The target is methylated-DNA--protein-cysteine methyltransferase from Pseudomonadota.

Target sequence: MNAGYLLSSTLGDIVLRAEDDALTGVFFTGQKHYPERLLLVNDDTPVPRIIDRAREQLQAFFNGELQVFDLPLRTRGTPFQEQVWQALARIPYGEVLSYGAMARKMGLSPGHSRAVGTANGRNPISIIVPCHRVVGASGDLTGYAGGVDRKRALLALECAQGFKLG

Starting minibinder sequence: MEDPLQLLVEFLEDNEELDKIMDEYIDQLDDFFEERPPDYKNDKEARRKAIRERFESFLKRKGYSVSDEEMDLMVKALVEFVELTLFQ

This is the structural model for those sequences.
């Protein structure tokens, strides 16, 4: 069982998870791959400093006031998943890549585009590790654990180009 | 020399319907292996067998058939996909 800390947002409720002074999760309530053992803490539970920092930076991001997060992160995935998530972190605010372009930047064959997409959808730290910045080759918005509507809203907030509005 | 995922992409280039069926199956496969039954965790041969049997059944339900050689190619790619994305 892991403690979950709530953050309300214009895109719905977000639940934060941390371990040992590092952020380990950012999840939209009801998203695909939501951790089953993540339970909201009650009001009298002390809030770790990393959670307060994450809340502040996420709020600034939603207000359009922050483009680059400065938070210690920890992920635990397969070596391939970790490689994908590290590559995601290098996509600049307001930019998008295709799944195929991601595979190419990672030194992988185009045949890995589906595997990149699957690992992208399993990103445990939404927004901060910017999996919403990867789109289909024609700009299609698919494969976001928080849903296509949230992905579109995040890209619009960043004023990103090269993705389909519908 | 062998890249099963690239071979799969090359095989599917001329079959748009099978390519879409493959995408749908991968969505199901992802959810199926989230539970990771104990036999699949430590037994690569059991994983391959389960992937093949499940994929054969899926194709049959879609009314689609392929040769044994085509099935072997697709299963090899699916096994590699699972190894990369779901198991260490």
């Amino acid at each position: 069982m892991n403690a979950g800390y709530l953050l309300s947002s214009t895109l719905g409720d977000i639940v934060l998870r941390a371990e040992d002074d590092a952020l380990t999760g950012v999840f939209f309530t009801g998203q695909k791959h939501y951790p089953e053992r993540l339970l909201l803490v009650n009001d009298d539970t002390p809030v770790p400093r990393i959670i307060d920092r994450a809340r502040e930076q996420l709020q600034a991001f939603f207000n359009g006031e922050l483009q680059v997060f400065d938070l210690p992160l920890r992920t635990r995935g397969t070596p391939f998943q970790e490689q994908v998530w590290q590559a995601l972190a290098r996509i600049p605010y307001g930019e998008v890549l295709s799944y195929g372009a991601m595979a190419r930047k990672m030194g992988l064959s185009p045949g890995h585009s589906r595997a990149v997409g699957t690992a992208n959808g399993r990103n445990p730290i939404s927004i901060i590790v910017p999996c919403h910045r990867v789109v289909g080759a024609s700009g299609d918005l698919t494969g976001y654990a928080g849903g296509v509507d949230r992905k579109r809203a995040l890209l619009a907030l960043e004023c990103a180009q090269g993705f389909k509005l519908g | 020399m062998e890249d099963p995922l690239q071979l799969l992409v090359e095989f599917l280039e001329d079959n748009e319907e099978l390519d879409k069926i493959m995408d749908e199956y991968i969505d199901q496969l992802d959810d199926f292996f989230e539970e990771r039954p104990p036999d699949y965790k430590n037994d690569k041969e059991a994983r391959r067998k389960a992937i093949r049997e499940r994929f054969e059944s899926f194709l049959k339900r879609k009314g689609y058939s392929v040769s044994d050689e085509e099935m072997d190619l697709m299963v090899k790619a699916l096994v590699e996909f699972v190894e990369l994305t779901l198991f260490q």

The effect of each change is inferred from a prediction of the complex, so structures and outcomes alike are computed rather than measured.

## Mutant 1

What does L8M/E34M, in the binder's helices 1 and 2, do to binding?

Computed binding stays about the same, and the starting design is kept. Binder Glu34 hydrogen-bonds to target His33 and forms a salt bridge with target Arg122, whereas Met34 only rests against the arginine, suggesting that these polar contacts are dispensable. Binder position 8 makes no consistent contact with either side chain.

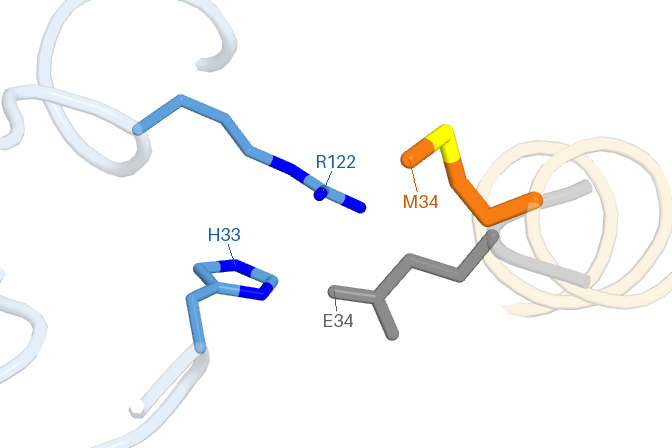
E34M is shown near target His33 and Arg122, with the old side chain gray, the new one orange and target residues blue. In every panel, a dashed line is a polar contact in that particular model; the text counts only contacts that most of the models share.

## Mutant 2

How does P37Y, in helix 2, fare?

It comes out ahead in the prediction and becomes the best design so far. Neither side chain holds a contact with the target, so contacts do not explain the gain. Proline lacks the backbone NH used in helical hydrogen bonds, and replacing it may steady the helix.

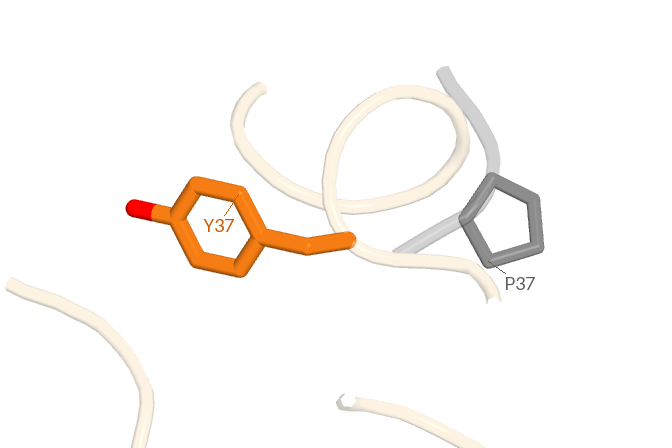
P37Y is shown with the old binder laid onto the new pose and no target residue close enough to draw.

## Mutant 3

What follows from D3L, in the binder's opening loop?

The change is predicted to weaken binding and is dropped. Binder Asp3 hydrogen-bonds to target Ser109, which a leucine side chain cannot do. Binder Gln6 also loses its contact with that serine, so the aspartate may help position this end of the chain.

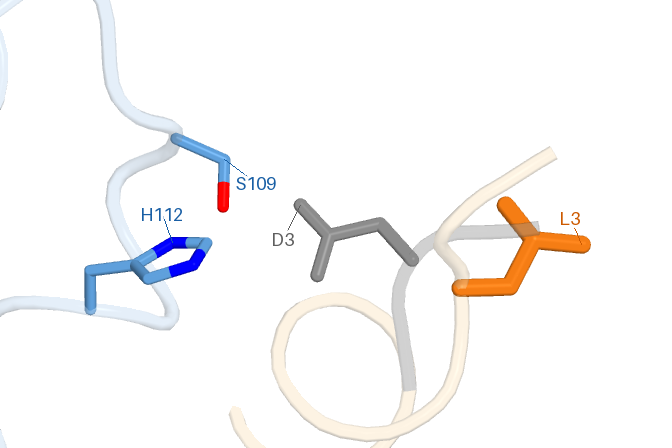
D3L appears beside target Ser109 and His112.

## Mutant 4

How does E34R/R61E, in helices 2 and 3, compare?

It comes out about level in the prediction and is not adopted. Binder Arg34 lies against target Arg122, putting like charges where there was a salt bridge, while binder position 61 stays out of contact. Glu34 again looks dispensable, though new contacts from binder Ile26 and Gln88 could mask a cost.

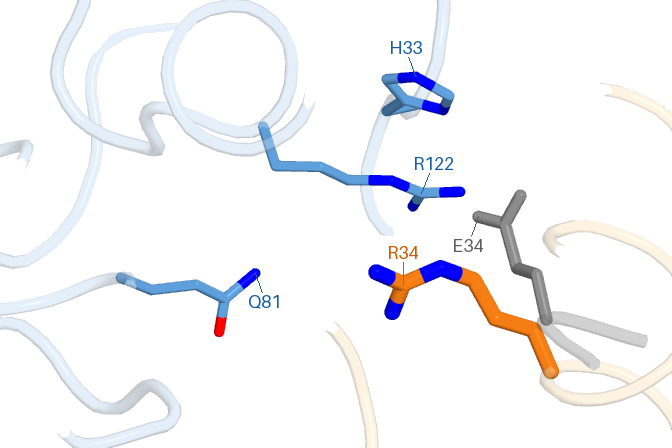
E34R is drawn with target His33, Gln81 and Arg122.

## Mutant 5

What happens with L86E/F87H, in helix 4?

Computed binding goes down sharply, and the pair is discarded. Binder Leu86 and Phe87 only graze the target around Thr78, and their replacements make similarly faint contacts, leaving the drop unexplained. These hydrophobic residues may support the binder's own fold in a way that polar ones cannot.

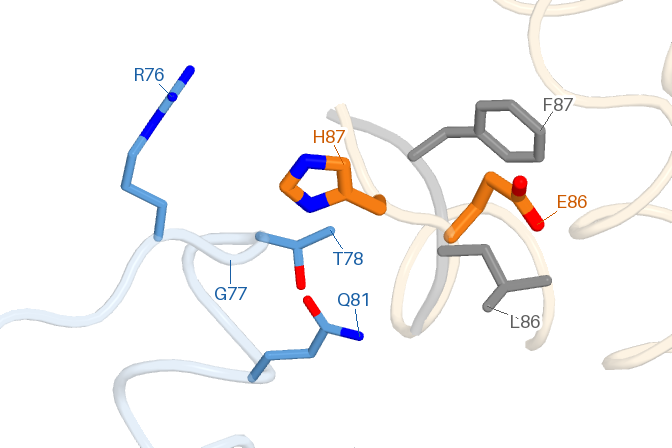
L86E/F87H is shown near target Arg76, Gly77, Thr78 and Gln81, with the old binder laid onto the new pose.

## Mutant 6

What is the effect of V9E/F81L, in helices 1 and 4?

The pair is predicted to strengthen binding and is carried forward. Binder Glu9 keeps valine's contact with target Gly111 and adds a salt bridge to target Arg114. The smaller binder Leu81 still meets target Arg114 and Ala115 but gives up Thr118. The new charge pair is a plausible cause, although neither change is tested alone.

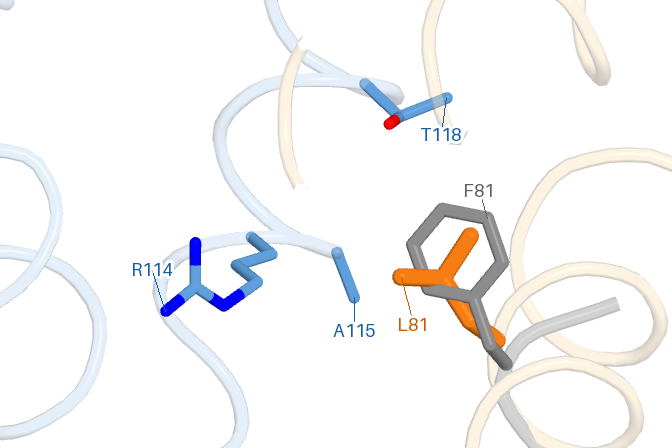
F81L faces target Arg114, Ala115 and Thr118.

## Mutant 7

Where does D31T/E34M, in helix 2, leave the design?

It comes out ahead in the prediction and is now the best design so far. Binder Thr31 gives up aspartate's salt bridge to target Lys32, which pairs with binder Asp27 instead. Binder Met34 loses glutamate's bonds to target His33 and Arg122 and only brushes the arginine. This face may have had more acidic residues than it needs, but the contacts do not establish why it improves.

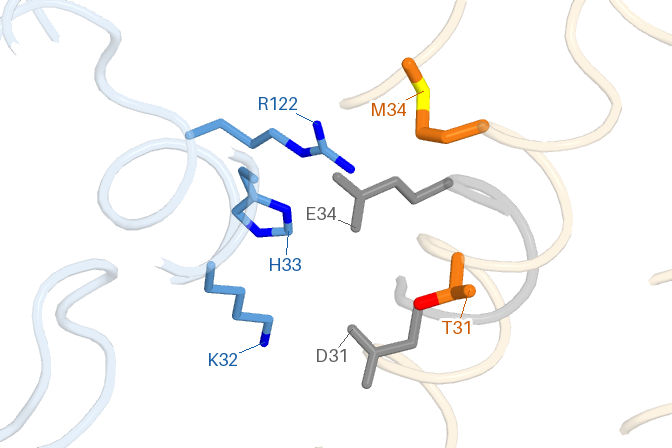
D31T/E34M is shown with target Lys32, His33 and Arg122.

## Mutant 8

How does D30N/L84E, in helices 2 and 4, turn out?

It falls far behind in the prediction and is set aside. Neutral binder Asn30 cannot keep aspartate's salt bridge to target Arg122. Binder Leu84 lies against target Phe80, with its backbone hydrogen-bonded to target Thr78, and Glu84 trades both contacts for a hydrogen bond to target His112. Either change could be costly.

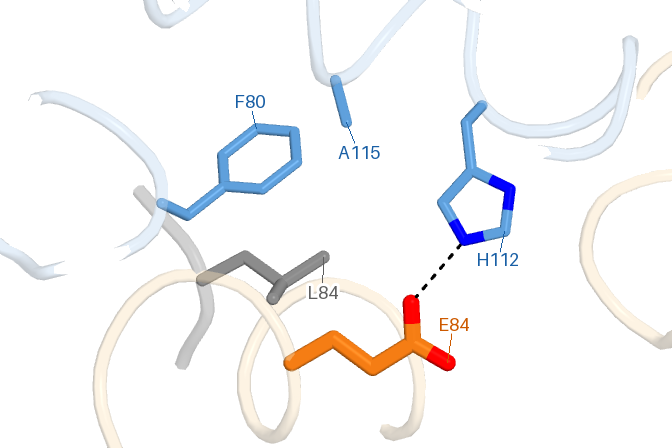
L84E sits among target Phe80, His112 and Ala115.

## Mutant 9

What about D30S/L84E, at the same positions?

Computed binding goes down, so this pair is also dropped. Binder Glu84 again leaves target Phe80 for His112, and binder Ser30 loses the salt bridge to target Arg122. This time binder Asp27 pairs with that arginine, which may explain why the loss is smaller than with Asn30.

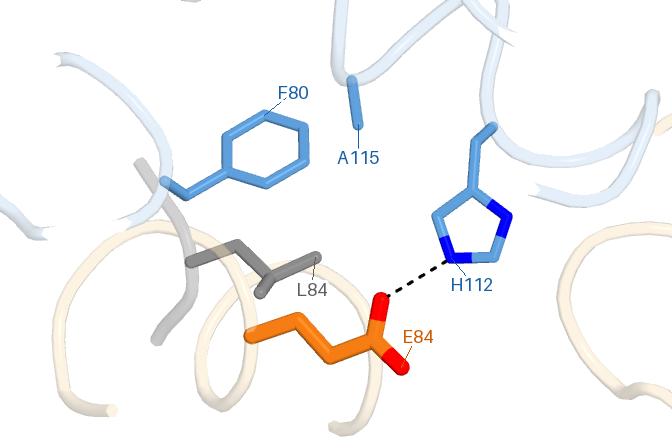
L84E is drawn in this mutant with target Phe80, His112 and Ala115.

## Mutant 10

What does M34Q/L84V, in helices 2 and 4, bring?

It is predicted to weaken binding and is not kept. Binder Gln34 makes fuller contact with target Arg122 than methionine does. Binder Val84 still touches target Phe80 but loses the backbone hydrogen bond to target Thr78, and binder Thr85 shifts from target Gln81 and Thr118 to Thr78. Valine, shorter and less suited to helices than leucine, may seat this stretch less well.

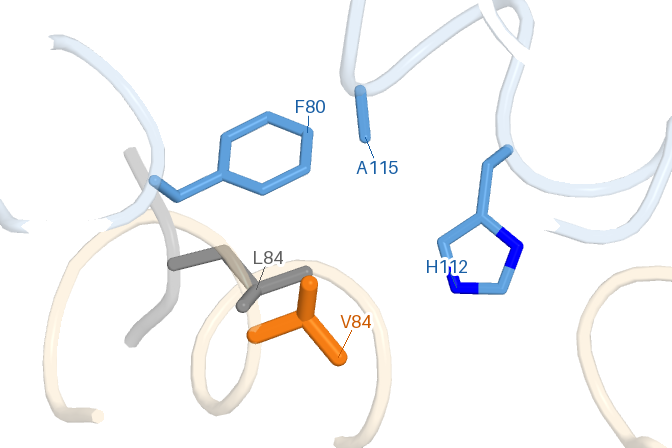
L84V appears with target Phe80, His112 and Ala115.

## Mutant 11

How does the design respond to E9Q/L84K, in helices 1 and 4?

The mutant comes out behind in the prediction, and the best design so far stands. Binder Gln9 reduces the salt bridge with target Arg114 to a hydrogen bond, while binder Lys84 preserves leucine's contacts with target Thr78 and Phe80. Both changes make the binder more positive, which probably suits this basic surface poorly.

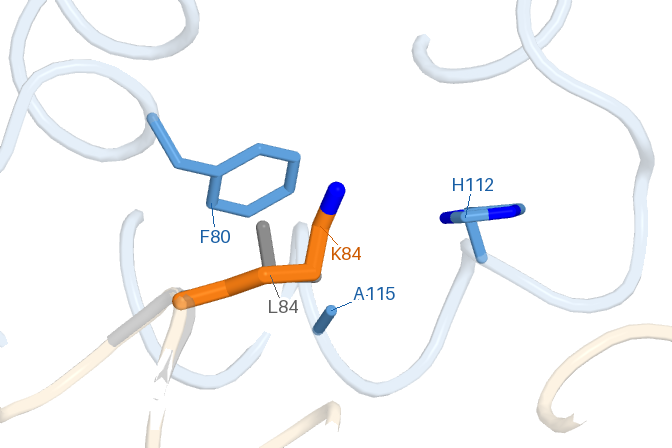
L84K is shown beside target Phe80, His112 and Ala115.

## Mutant 12

What results from D19N/L86V, in helices 2 and 4?

Computed binding goes up, and both changes are kept. Binder Asn19 replaces a salt bridge to target Arg114 with a hydrogen bond, perhaps affordable because binder Glu9 and Asp23 already supply negative charge there. Binder Val86, like leucine, only skims target Thr78, while binder Gln88 gains packing against target Phe80. Neither change can be credited alone.

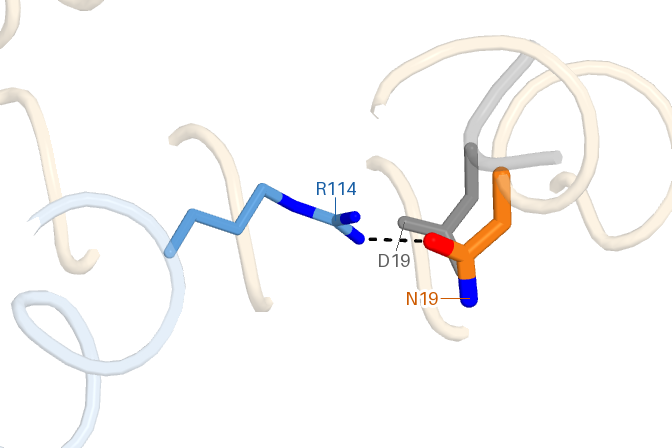
D19N is drawn next to target Arg114.

## Mutant 13

How does M22A/F87L, in helices 2 and 4, perform?

It is predicted to weaken binding greatly and is rejected. Binder Met22 lies along target Arg114, a contact the short alanine loses, and binder Glu9 also stops packing there. Binder position 87 remains marginal to the interface, but both mutants that replace Phe87 fare badly, so a structural role for its ring is possible.

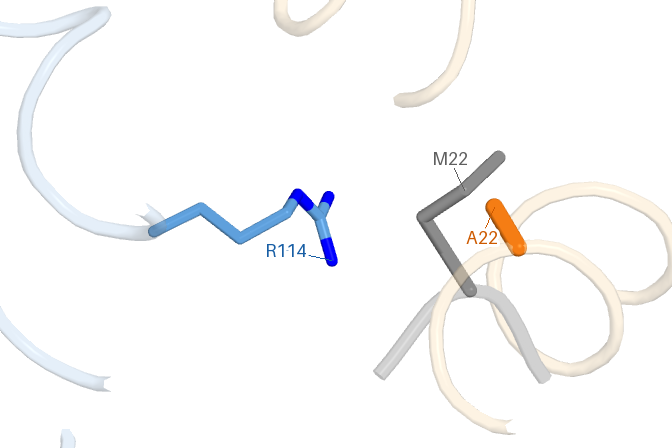
M22A is shown with target Arg114.

## Mutant 14

What comes of L81N/Q88Y, in helix 4 and the terminal loop?

Computed binding drops steeply, and neither change stays. Polar binder Asn81 loses leucine's close fit against target Arg114 and Ala115. Binder Gln88 contacts target Thr78, Pro79 and Phe80 and hydrogen-bonds to the Phe80 backbone, whereas Tyr88 retains only Pro79. Loosening two patches together may account for the size of the loss.

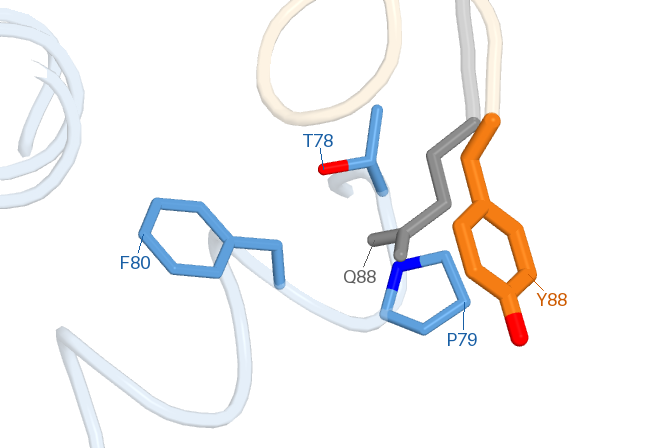
Q88Y lies near target Thr78, Pro79 and Phe80.

## Mutant 15

Where does L12Q/T85I, in helices 1 and 4, land?

It comes out far behind in the prediction and is discarded. Binder Ile85 keeps threonine's packing against target Phe80, Ala115 and Thr118, but its backbone hydrogen bond moves from target Gln81 to Thr78. Binder position 12 hardly reaches target Arg114 in either form. Binder Glu9, Met22 and Leu81 all lose packing contacts, hinting at a wider shift that either change could cause.

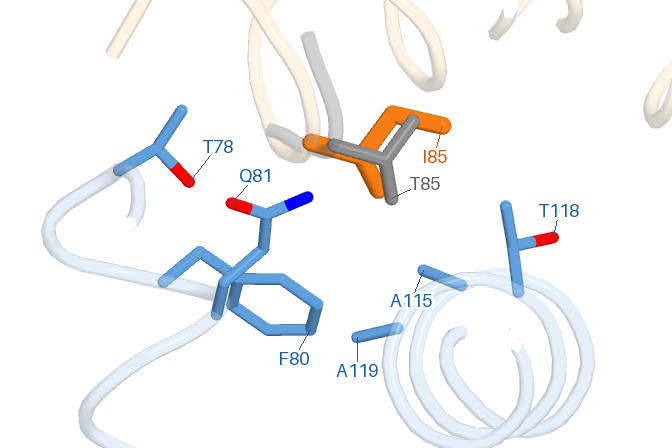
T85I is surrounded by target Thr78, Phe80, Gln81, Ala115, Thr118 and Ala119.

## Mutant 16

What does E9Q/N19Y, in helices 1 and 2, do?

The pair is predicted to weaken binding and is dropped. Binder Gln9 loses the salt bridge to target Arg114, and binder Tyr19 leans on that arginine without asparagine's hydrogen bond. The salt bridge from binder Asp30 to target Arg122 also disappears. The loss plausibly reflects fewer polar partners for both arginines.

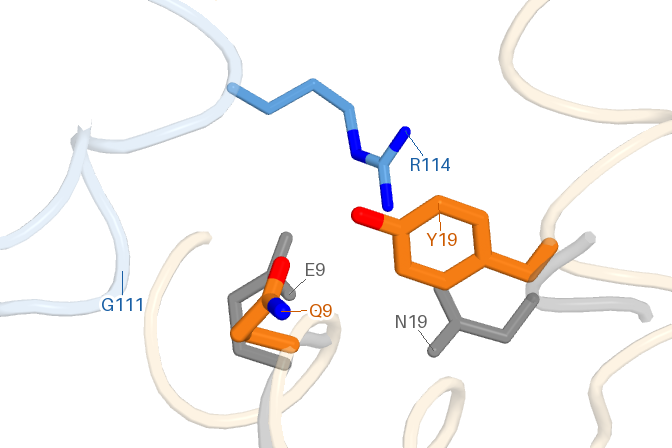
E9Q/N19Y appears with target Gly111 and Arg114.

## Mutant 17

How does T31F/Q88M, in helix 2 and the terminal loop, compare?

Computed binding goes down, leaving the best design so far unchanged. Binder Thr31 only brushes the target, and Phe31 finds no lasting contact. Binder Met88 lacks glutamine's amide and loses both the hydrogen bond to the target Phe80 backbone and the close packing nearby. That seems the likelier cause, though it is not isolated.

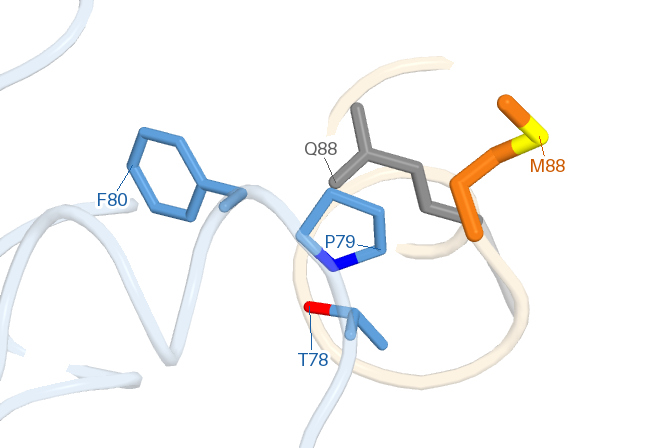
Q88M is drawn beside target Thr78, Pro79 and Phe80.

## Mutant 18

What is the outcome of L5Y/L84V, in helices 1 and 4?

It finishes far behind in the prediction and is not adopted. Binder Tyr5 keeps leucine's contacts with target Gly111 and His112, but binder Gln6 and Glu9 lose theirs with Gly111, perhaps displaced by the larger ring. Binder Val84 touches target Phe80 and His112 yet again lacks the backbone bond to target Thr78. Binder Asp30 also parts from target Arg122.

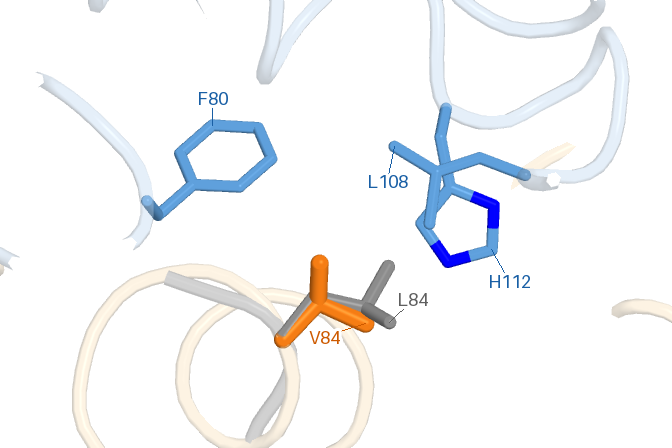
L84V is shown near target Phe80, Leu108 and His112, with the old binder laid onto the new pose.

## What the target wants

The best design overall is mutant 12, which carries V9E/D19N/D31T/E34M/P37Y/F81L/L86V. It comes out far ahead of the start in the prediction, with a confidently modelled interface.

Final sequence: MEDPLQLLEEFLEDNEELNKIMDEYIDQLDTFFMERYPDYKNDKEARRKAIRERFESFLKRKGYSVSDEEMDLMVKALVELVELTVFQ

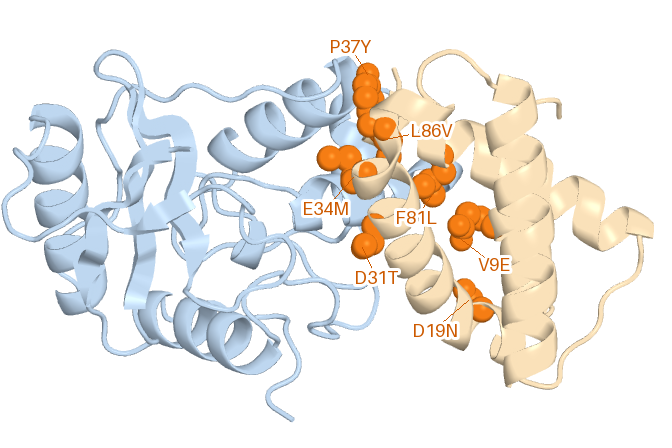
The whole final complex is shown with the target pale blue, the binder pale orange and the side chains that differ from the start as orange spheres.

The predictions favor well-placed acidic side chains opposite the target's basic ones: binder Glu9 and Asp23 at target Arg114, binder Asp30 at target Arg122, and binder Asp27 at target Lys32. Target Arg114 also takes a hydrogen bond from binder Asn19 and nonpolar packing from binder Met22, Ile26 and Leu81. Binder positions 19, 31 and 34 need no negative charge.

Around target Thr78 to Gln81, the favored binder residues are Leu84 and Thr85, which combine packing with backbone hydrogen bonds, and Gln88, whose amide reaches the target backbone. Around target Ser109 to His112, binder Asp3 and Gln6 supply hydrogen bonds and Leu5 supplies aliphatic packing. Away from the interface, tyrosine is favored over proline at binder position 37.

Most changes come in pairs, so lessons about single positions are tentative. Within that limit, the predictions argue against removing the binder's acids at 3, 9 and 30, shortening Met22, replacing Leu84 or Gln88, or putting polar side chains at its hydrophobic positions 12, 81, 86 and 87.